Target, a bacterial phosphoesterase: MKIGVLSDTHLHSLDAGSKLASKLLNGPFTDVDVILHAGDCVFTDLENCFYPIPWYGVRGNMDVGQATLPVSRVLDLGGKKIGMIHGWGSGCDIETHVLDYFADCHLDVLIFGHSHRPVCRQLNNMLLLNPGSPTDRRSAPYHTVALLNIESDAVTAEIIRIDNRVTSKHYEKG

Starting antibody Fv, numbered sequentially along each chain: VH: EVQLQQSGADLVKPGASVKLSCTASGFSITEHRMHWVKQRPEQGLEWIGRIRTRTGEKKYDPKFQGKATITTDTSSNTAYLQLSSLTSEDTAVYYCASMYVLLGYAMDYWGQGTSVTVSS VL: DIQMTQSPASLSASVGETVTITCRASGNIYMYLAWYQQKQGKSPQLLVYSAENLADGVPSRFSGSGSGTQYSLKINSLQPEDFGSYYCQHLAKYPLTFGGGTKLEIK

The predicted pose of the binder on its target:
């Protein structure tokens, strides 16, 4: 099972959403079975740009008025338990907060966002994953997404850079 | 039916200690975090602290460090609050509350409260 | 520590009116905020979690809103059973402090 993971897209238009979806579906997300979005989607119809791929989202701090988005999820995908929450706070407090949130759950993968910084590391038999942002990298060196691969006896993930070597600054004005 | 049943009212002397109990029914406290809240007469709510039942890890408001001790007994499905060196400032109703983490952090079930009166 | 400033401290209103109670946090709490109702002589009960979500069994006349440091509880078309005290609580970081409370009295 191959899972596309993104977060903090912060999009404001269908045109921007369609361009992102086309880029991902013709590239790193070509054969994904499921898409997970770790919050701050902002453009509520982004899910529709990836139709008909199954989509699971959580509410980020910029997703105001989105009562149908849950704060957190625990998903059973490919026989593995995946926790997902956007996260909150600043700096290294973000990981402390999301780990505390799920501390009483058995998880194979914990997915979060908020920092816009990619994270992919093993922690106590759990994969800790932040895909970064494909559209708003803030202080991160690259725009990123992640792929999560679940096989019968293995869980792996990779952070994927999607930059085209042109900065996004000329798009931030328009 | 989910319920948190607290121990009965206590009248205690200054300088003594008291241990309040909070027994859960309809759920296991091992899947929750147990919180304690103080309410003095005609006052608001004050968060005392919480315990993660599965590990015993505790967090307290600094105002209650050294005053309050939170423990659990998983075999009896009970949380405890011990208050030491009692003074008149400890006269209050004390509530236990459970937090189911996957509800996005909220104290979703509350006990009926236990009145503690410290009299000279 | 994050401090919660709740206003008003007391409020009188008639059945059928709409009222709003506010909480201001001293720092960003990222919508990790709950609202509780406490009727006279009773324990608190959860009304709203995560700033905007109604707890099970809470009437739709209650609504929570806000982001960042500013949050509100709105009660449309007040009913006699809404009389009591209301508290906000942030849950963004320890200690998990409450607002000072609002006593709602029915005229």
């Amino acid at each position: 099972m191959k899972i596309g993971v993104l977060s903090d897209t912060h999009l404001h238009s269908l045109d921007a959403g369609s361009k992102l979806a086309s880029k991902l579906l013709n590239g790193p997300f070509t054969d994904v079975d499921v898409i997970l979005h770790a919050g701050d989607c902002v453009f509520t119809d982004l899910e529709n740009c990836f139709y008909p791929i199954p989509w699971y989202g959580v509410r980020g701090n910029m997703d105001v008025g989105q009562a149908t988005l849950p704060v957190s999820r625990v998903l059973d995908l490919g026989g593995k338990k995946i926790g997902m929450i956007h996260g909150w706070g600043s700096g290294c407090d973000i990981e402390t907060h999301v780990l505390d949130y799920f501390a009483d759950c058995h998880l194979d993968v914990l997915i979060f966002g908020h920092s816009h910084r990619p994270v992919c590391r093993q922690l106590n038999n759990m994969l800790l994953l932040n895909p970064g942002s494909p559209t708003d990298r803030r202080s991160a060196p690259y725009h990123t997404v992640a792929l999560l691969n679940i096989e019968s006896d293995a869980v792996t993930a990779e952070i994927i850079r999607i930059d085209n070597r042109v900065t996004s600054k000329h798009y931030e004005k328009g | 039916e989910v319920q948190l049943q607290q121990s009965g009212a206590d009248l205690v002397k200054p300088g003594a200690s008291v241990k309040l109990s909070c027994t859960a029914s309809g759920f296991s406290i091992t899947e929750h975090r147990m919180h304690w809240v103080k309410q003095r007469p005609e006052q608001g709510l004050e968060w005392i602290g919480r315990i993660r039942t599965r590990t015993g890890e505790k967090k307290y408001d600094p105002k209650f460090q050294g005053k309050a001790t939170i423990t659990t007994d998983t075999s009896s499905n009970t949380a405890y609050l011990q208050l030491s060196s009692l003074t008149s400032e400890d006269t209050a109703v004390y509530y236990c509350a459970s937090m189911y983490v996957l509800l996005g952090y909220a104290m979703d079930y509350w006990g009926q409260g236990t009145s503690v009166t410290v009299s000279s | 520590d994050i401090q919660m400033t709740q206003s008003p401290a007391s409020l009188s209103a008639s059945v059928g009116e709409t009222v709003t109670i506010t909480c201001r946090a001293s720092g960003n709490i990222y919508m990790y905020l709950a609202w509780y109702q406490q009727k006279q002589g009773k324990s608190p009960q959860l009304l709203v979690y995560s700033a905007e979500n109604l707890a099970d069994g809470v009437p739709s006349r209650f609504s929570g809103s806000g982001s960042g440091t500013q949050y509100s509880l709105k009660i449309n078309s007040l009913q006699p059973e809404d009389f009591g005290s209301y508290y906000c609580q942030h849950l963004a970081k320890y200690p998990l402090t409450f607002g000072g409370g609002t006593k709602l009295e029915i005229k």

All structures and outcomes here were predicted, and none came from measurement.

## Candidate 1

In terms of binding the target, VH R33S + VH R52N + VL E52V presumably made the binder far inferior to the starting design. VH Arg33 had formed salt bridges with target Asp100 and Asp104, VH Arg52 with Asp104, and VL Glu52 with target Arg59. The neutral replacements could keep none of these, which may explain why no reliable complex emerged.

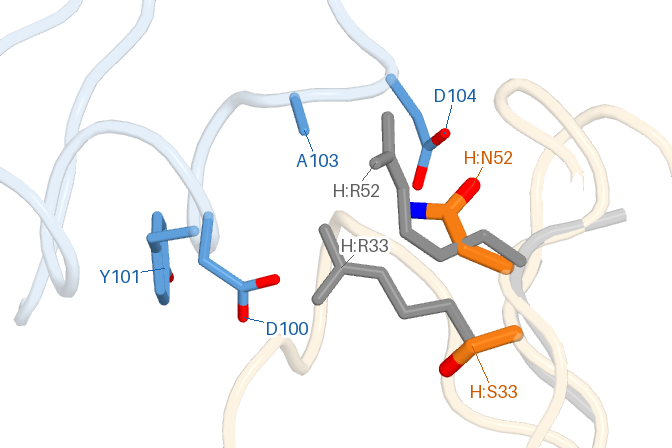
VH R33S + VH R52N overlaid on the earlier pose near target Asp100 and Asp104, with old side chains gray, new ones orange and target residues blue. Here and below, any dashes link polar atoms that lie close in one sampled model; the text follows the consensus of the predictions, so the two can differ.

## Candidate 2

The VH R52Q + VH L102H form was predicted to grip the target far less tightly than the starting design. Glutamine lacked the charge that paired VH Arg52 with target Asp104, and histidine brought polarity where VH Leu102 had rested against target Val74 and Phe102. Either could have mattered, but the new pose was too uncertain to interpret.

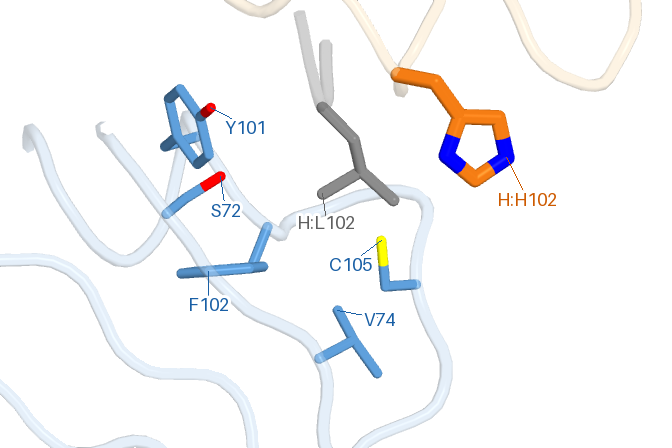
VH L102H overlaid on the earlier pose near target Val74 and Phe102.

## Candidate 3

For predicted binding, VL Y30S + VL N53E was very harmful. The ring of VL Tyr30 had covered target Asn61, Trp88, Gly89 and His114, a surface too broad for serine. VL Asn53 had hydrogen-bonded to target Arg59 and the Ala67 backbone. Glutamate might seem a natural partner for arginine, yet the candidate had no dependable placement.

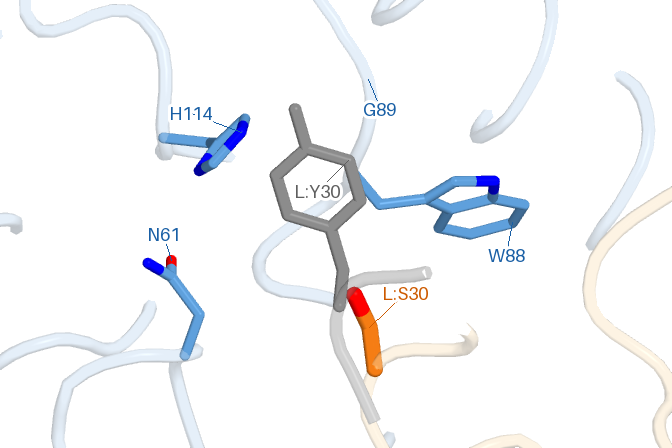
VL Y30S beside target Asn61, Trp88, Gly89 and His114.

## Candidate 4

For the VH L102Y + VL Y30G + VL Y94W variant, computed affinity declined sharply. Glycine removed the VL Tyr30 ring, tryptophan lacked the hydroxyl with which VL Tyr94 could hydrogen-bond to target Asp100, and tyrosine added bulk at VH 102. Without a trustworthy pose, these effects could not be separated.

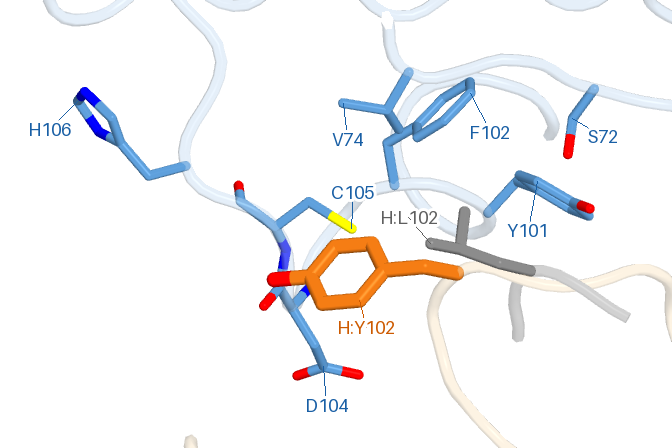
VH L102Y overlaid on the earlier pose near target Val74 and Phe102.

## Candidate 5

VH R52N + VH L102M + VL M31E presumably left the binder far inferior to the starting design, and its placement was unresolved. Methionine kept VH 102 hydrophobic, but the VH Arg52 charge was gone again. Glutamate also added a charge where VL Met31 had grazed target Arg59, Asn61 and Val64.

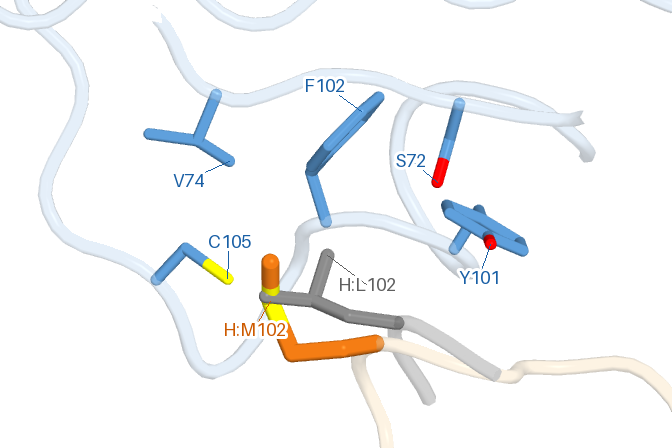
VH L102M overlaid on the earlier pose near target Val74 and Phe102.

## Candidate 6

The VL M31L + VL E52V form was expected to grip the target more tightly, and became the best design so far. VL Leu31 only brushed target Arg59, Gly60 and Asn61. VL Val52 gave up the salt bridge to Arg59 and the hydrogen bond to the Gly65 backbone, settling against Ala67 instead. VH Arg52 also gained packing with target Ala103. Exposed salt bridges compete with water, so nonpolar contact may have served as well here. E52V being tolerated also cast suspicion on the arginine losses in candidate 1.

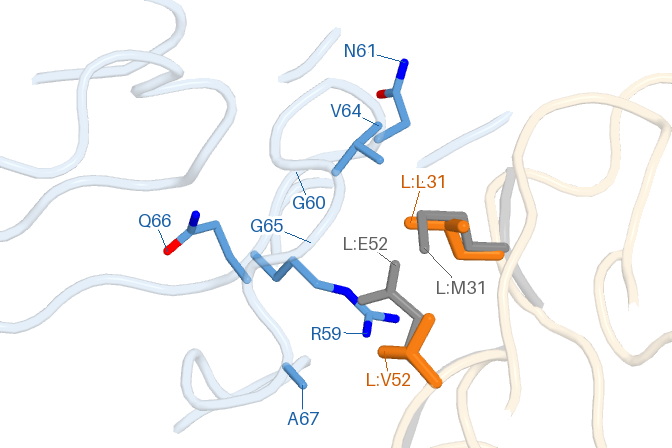
VL E52V + VL M31L near target Arg59, Gly65 and Ala67.

## Candidate 7

VH R33S + VH Y105R + VL N53D was very harmful to modelled binding, compared with candidate 6. VH Ser33 lost the salt bridges to target Asp100 and Asp104. VH Arg105 still lay against target Trp88 and Tyr101, but traded tyrosine's hydrogen bonds for a salt bridge to Asp100, which VH Arg52 now also reached. VL Asp53 paired with target Arg59, while its own bond to Ala67 and that of VL Ser50 to Arg59 disappeared. The new charge pairs apparently could not repay these losses.

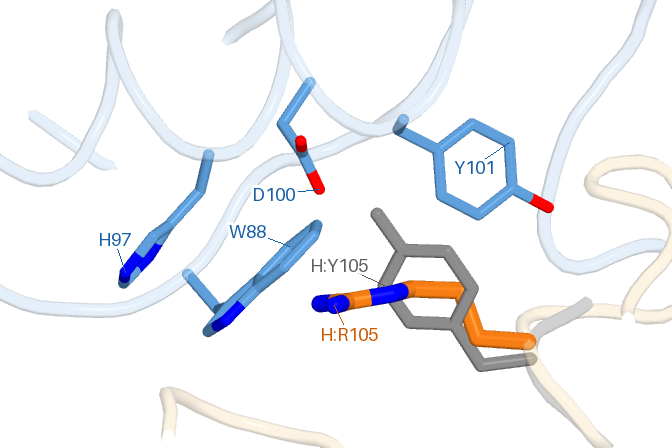
VH Y105R beside target Trp88, Asp100 and Tyr101.

## Candidate 8

With VH K58T + VL Y32F + VL K93D, predicted affinity improved over candidate 6, and all three mutations were kept. VL Phe32 retained the aromatic packing on target Trp88 but lost Val71, suggesting that the hydroxyl was dispensable. VH 58 had no lasting target contact before or after, and VL 93 merely skimmed target His97 in both forms. The contacts did not explain the gain.

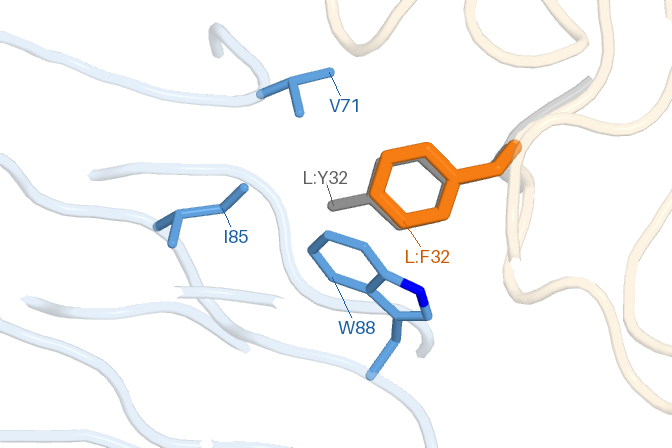
VL Y32F near target Val71 and Trp88.

## Candidate 9

As a binder, VH R52S + VL Y30T was presumably inferior to candidate 8. VH Ser52 hydrogen-bonded to target Asp104, but lost the salt bridge and the hold on Ala103. VL Thr30 hardly reached target Trp88, leaving tyrosine's broad patch uncovered. New packing elsewhere, against target Asp100 and His106, seemed insufficient to offset the shorter side chains.

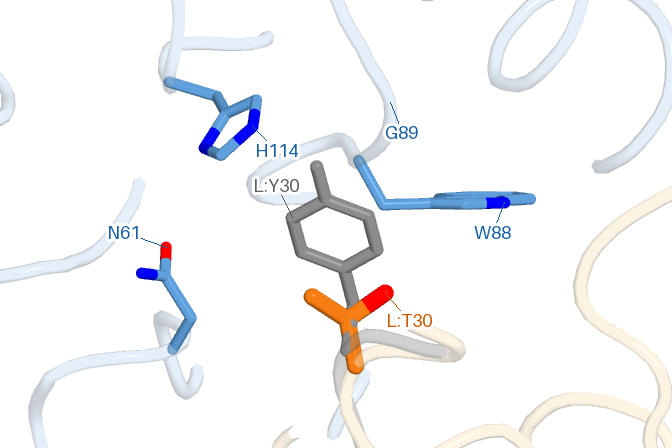
VL Y30T near target Asn61, Trp88, Gly89 and His114.

## Candidate 10

The VH L103Q + VL A92S form was predicted to grip about as tightly as candidate 8, which remained the best design so far. VH 103 only grazed target Tyr101 either way. VL 92 bonded to target Trp88 through its backbone, which serine preserved. Other shifts may have cancelled: VH Leu102 gained target Cys105, VH Arg52 lost its hydrogen bond to Ala103, and VL Asp93 neared the like-charged target Asp93.

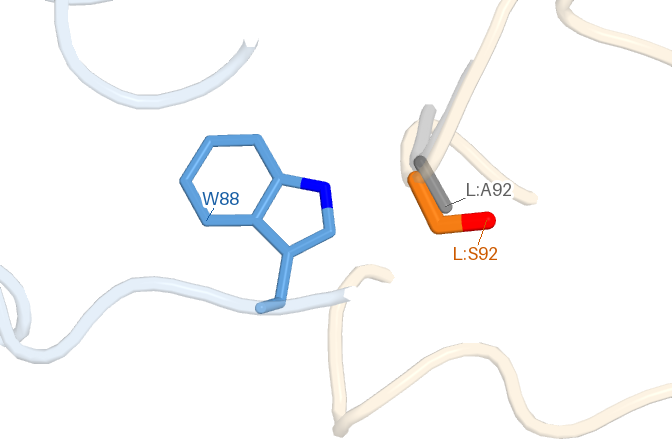
VL A92S beside target Trp88.

## Candidate 11

For computed binding, VH R52D + VH Y105H was very harmful relative to candidate 8, and no credible complex formed. Aspartate at VH 52 would be expected to repel its former partner, target Asp104. Histidine offered less surface and reach than VH Tyr105, which had packed against target Trp88 and Tyr101 and hydrogen-bonded to Asp100 and the Tyr101 backbone.

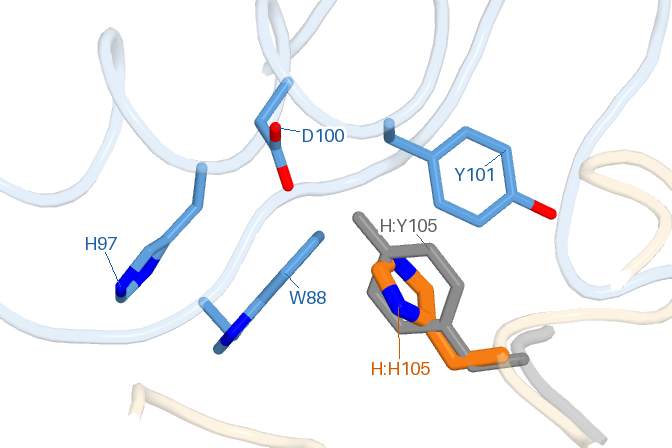
VH Y105H near target Trp88, Asp100 and Tyr101.

## Candidate 12

For VL Y30I + VL F32D + VL A92N, predicted affinity fell far below that of candidate 8. All three positions had contacted target Trp88. Removing both aromatic rings and putting a charge beside its indole probably spoiled that patch, although the pose was too doubtful to confirm this.

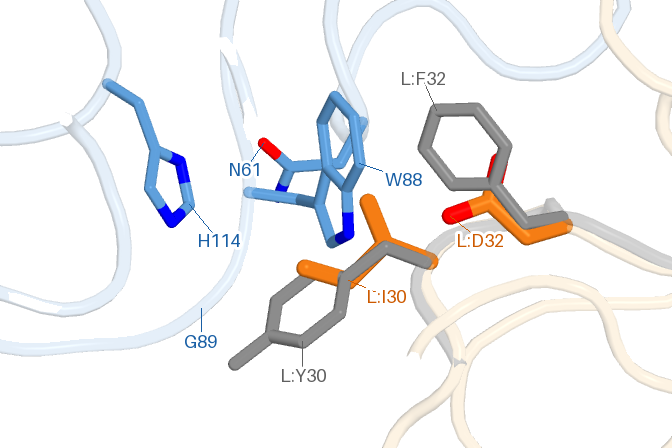
VL Y30I + VL F32D overlaid on the earlier pose near target Asn61 and Trp88.

## Candidate 13

In binding terms, VH L102W + VH Y105F + VL N53A was presumably inferior to candidate 8. VH Trp102 left target Val74 and Phe102 for Asp104 and Cys105. VH Phe105 kept its packing on Trp88 and Tyr101 but lost its hydrogen bonds, and VL Ala53 let go of Arg59 and Ala67. Packing alone seemed unable to replace those polar links.

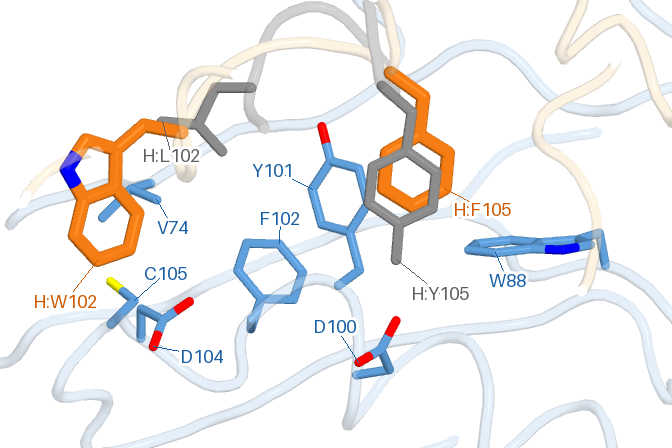
VH L102W + VH Y105F near target Val74, Trp88, Asp100 and Tyr101.

## Candidate 14

The VL A51V + VL L91G form was modelled as gripping more tightly than candidate 8, and both mutations were carried forward. VL Val51 reached target Val64, which alanine had not, while VL 91 stayed clear of the target. VL Leu31 now packed against Arg59 and Val64, and VL Tyr30 hydrogen-bonded to the Gly89 backbone. A snugger hydrophobic fit around Val64 may have outweighed losing the contacts of VH Leu102 with Val74, VH Gly104 with Tyr101, and VL Tyr30 with His114.

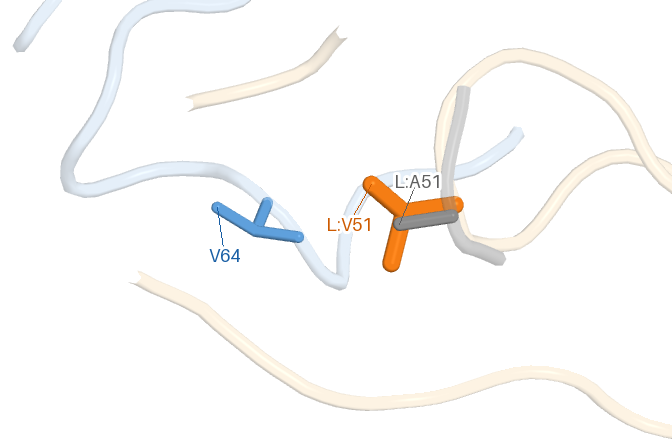
VL A51V beside target Val64.

## Candidate 15

VL N53H + VL A92V was very harmful to predicted binding, compared with candidate 14. VL His53 lost the hydrogen bonds to target Arg59 and Ala67, only brushing Ala67 and Leu69. VL Ser50 also released Arg59, and VL Leu31 and Val51 came off Val64. VL Val92 added packing on target Trp88 but lost the backbone bond to His97. The bulkier side chains may have unseated the neighbouring loops.

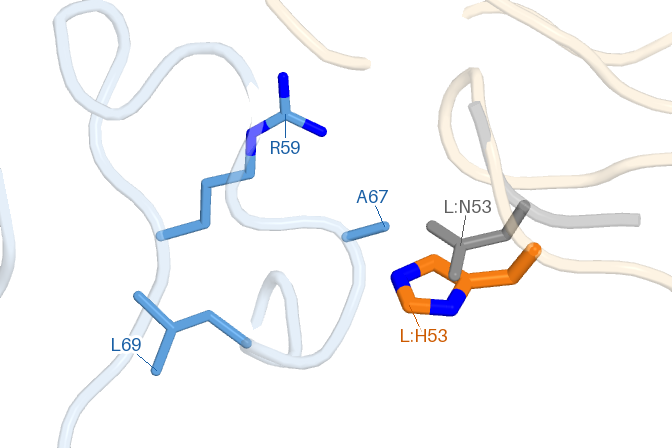
VL N53H near target Arg59, Ala67 and Leu69.

## What the predictions favor

The best design overall was candidate 14, carrying VH K58T and VL M31L, Y32F, A51V, E52V, L91G and K93D. Its interface was modelled with confidence, and it was predicted to bind far better than the start.

Final sequence: VH: EVQLQQSGADLVKPGASVKLSCTASGFSITEHRMHWVKQRPEQGLEWIGRIRTRTGETKYDPKFQGKATITTDTSSNTAYLQLSSLTSEDTAVYYCASMYVLLGYAMDYWGQGTSVTVSS VL: DIQMTQSPASLSASVGETVTITCRASGNIYLFLAWYQQKQGKSPQLLVYSVVNLADGVPSRFSGSGSGTQYSLKINSLQPEDFGSYYCQHGADYPLTFGGGTKLEIK

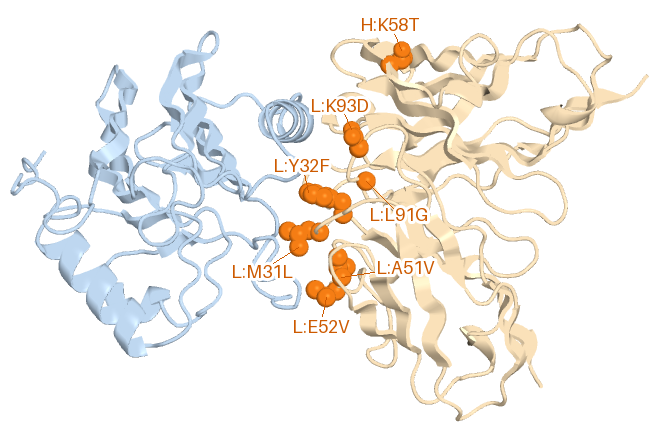
The final complex, with the target pale blue, the binder pale orange and mutated side chains as orange spheres.

Because mutations always came in groups, the lessons for individual positions are inferences. The predictions favor arginines at VH 33, 50 and 52 facing target Asp100 and Asp104. Around target Trp88 and Tyr101 they favor aromatic rings, namely VL Tyr30, VL Phe32 and VH Tyr105, with VH Tyr105 and VL Tyr94 also hydrogen-bonding to Asp100. Near target Val64 and Ala67, they favor modest hydrophobic side chains at VL 31, 51 and 52, beside a VL Asn53 that can bond to both Arg59 and the Ala67 backbone. A small residue, alanine or serine, suited VL 92.

The predictions argue against neutralizing or reversing the VH arginines, stripping the rings from around Trp88, or replacing VL Asn53, even with an acid that could pair with Arg59.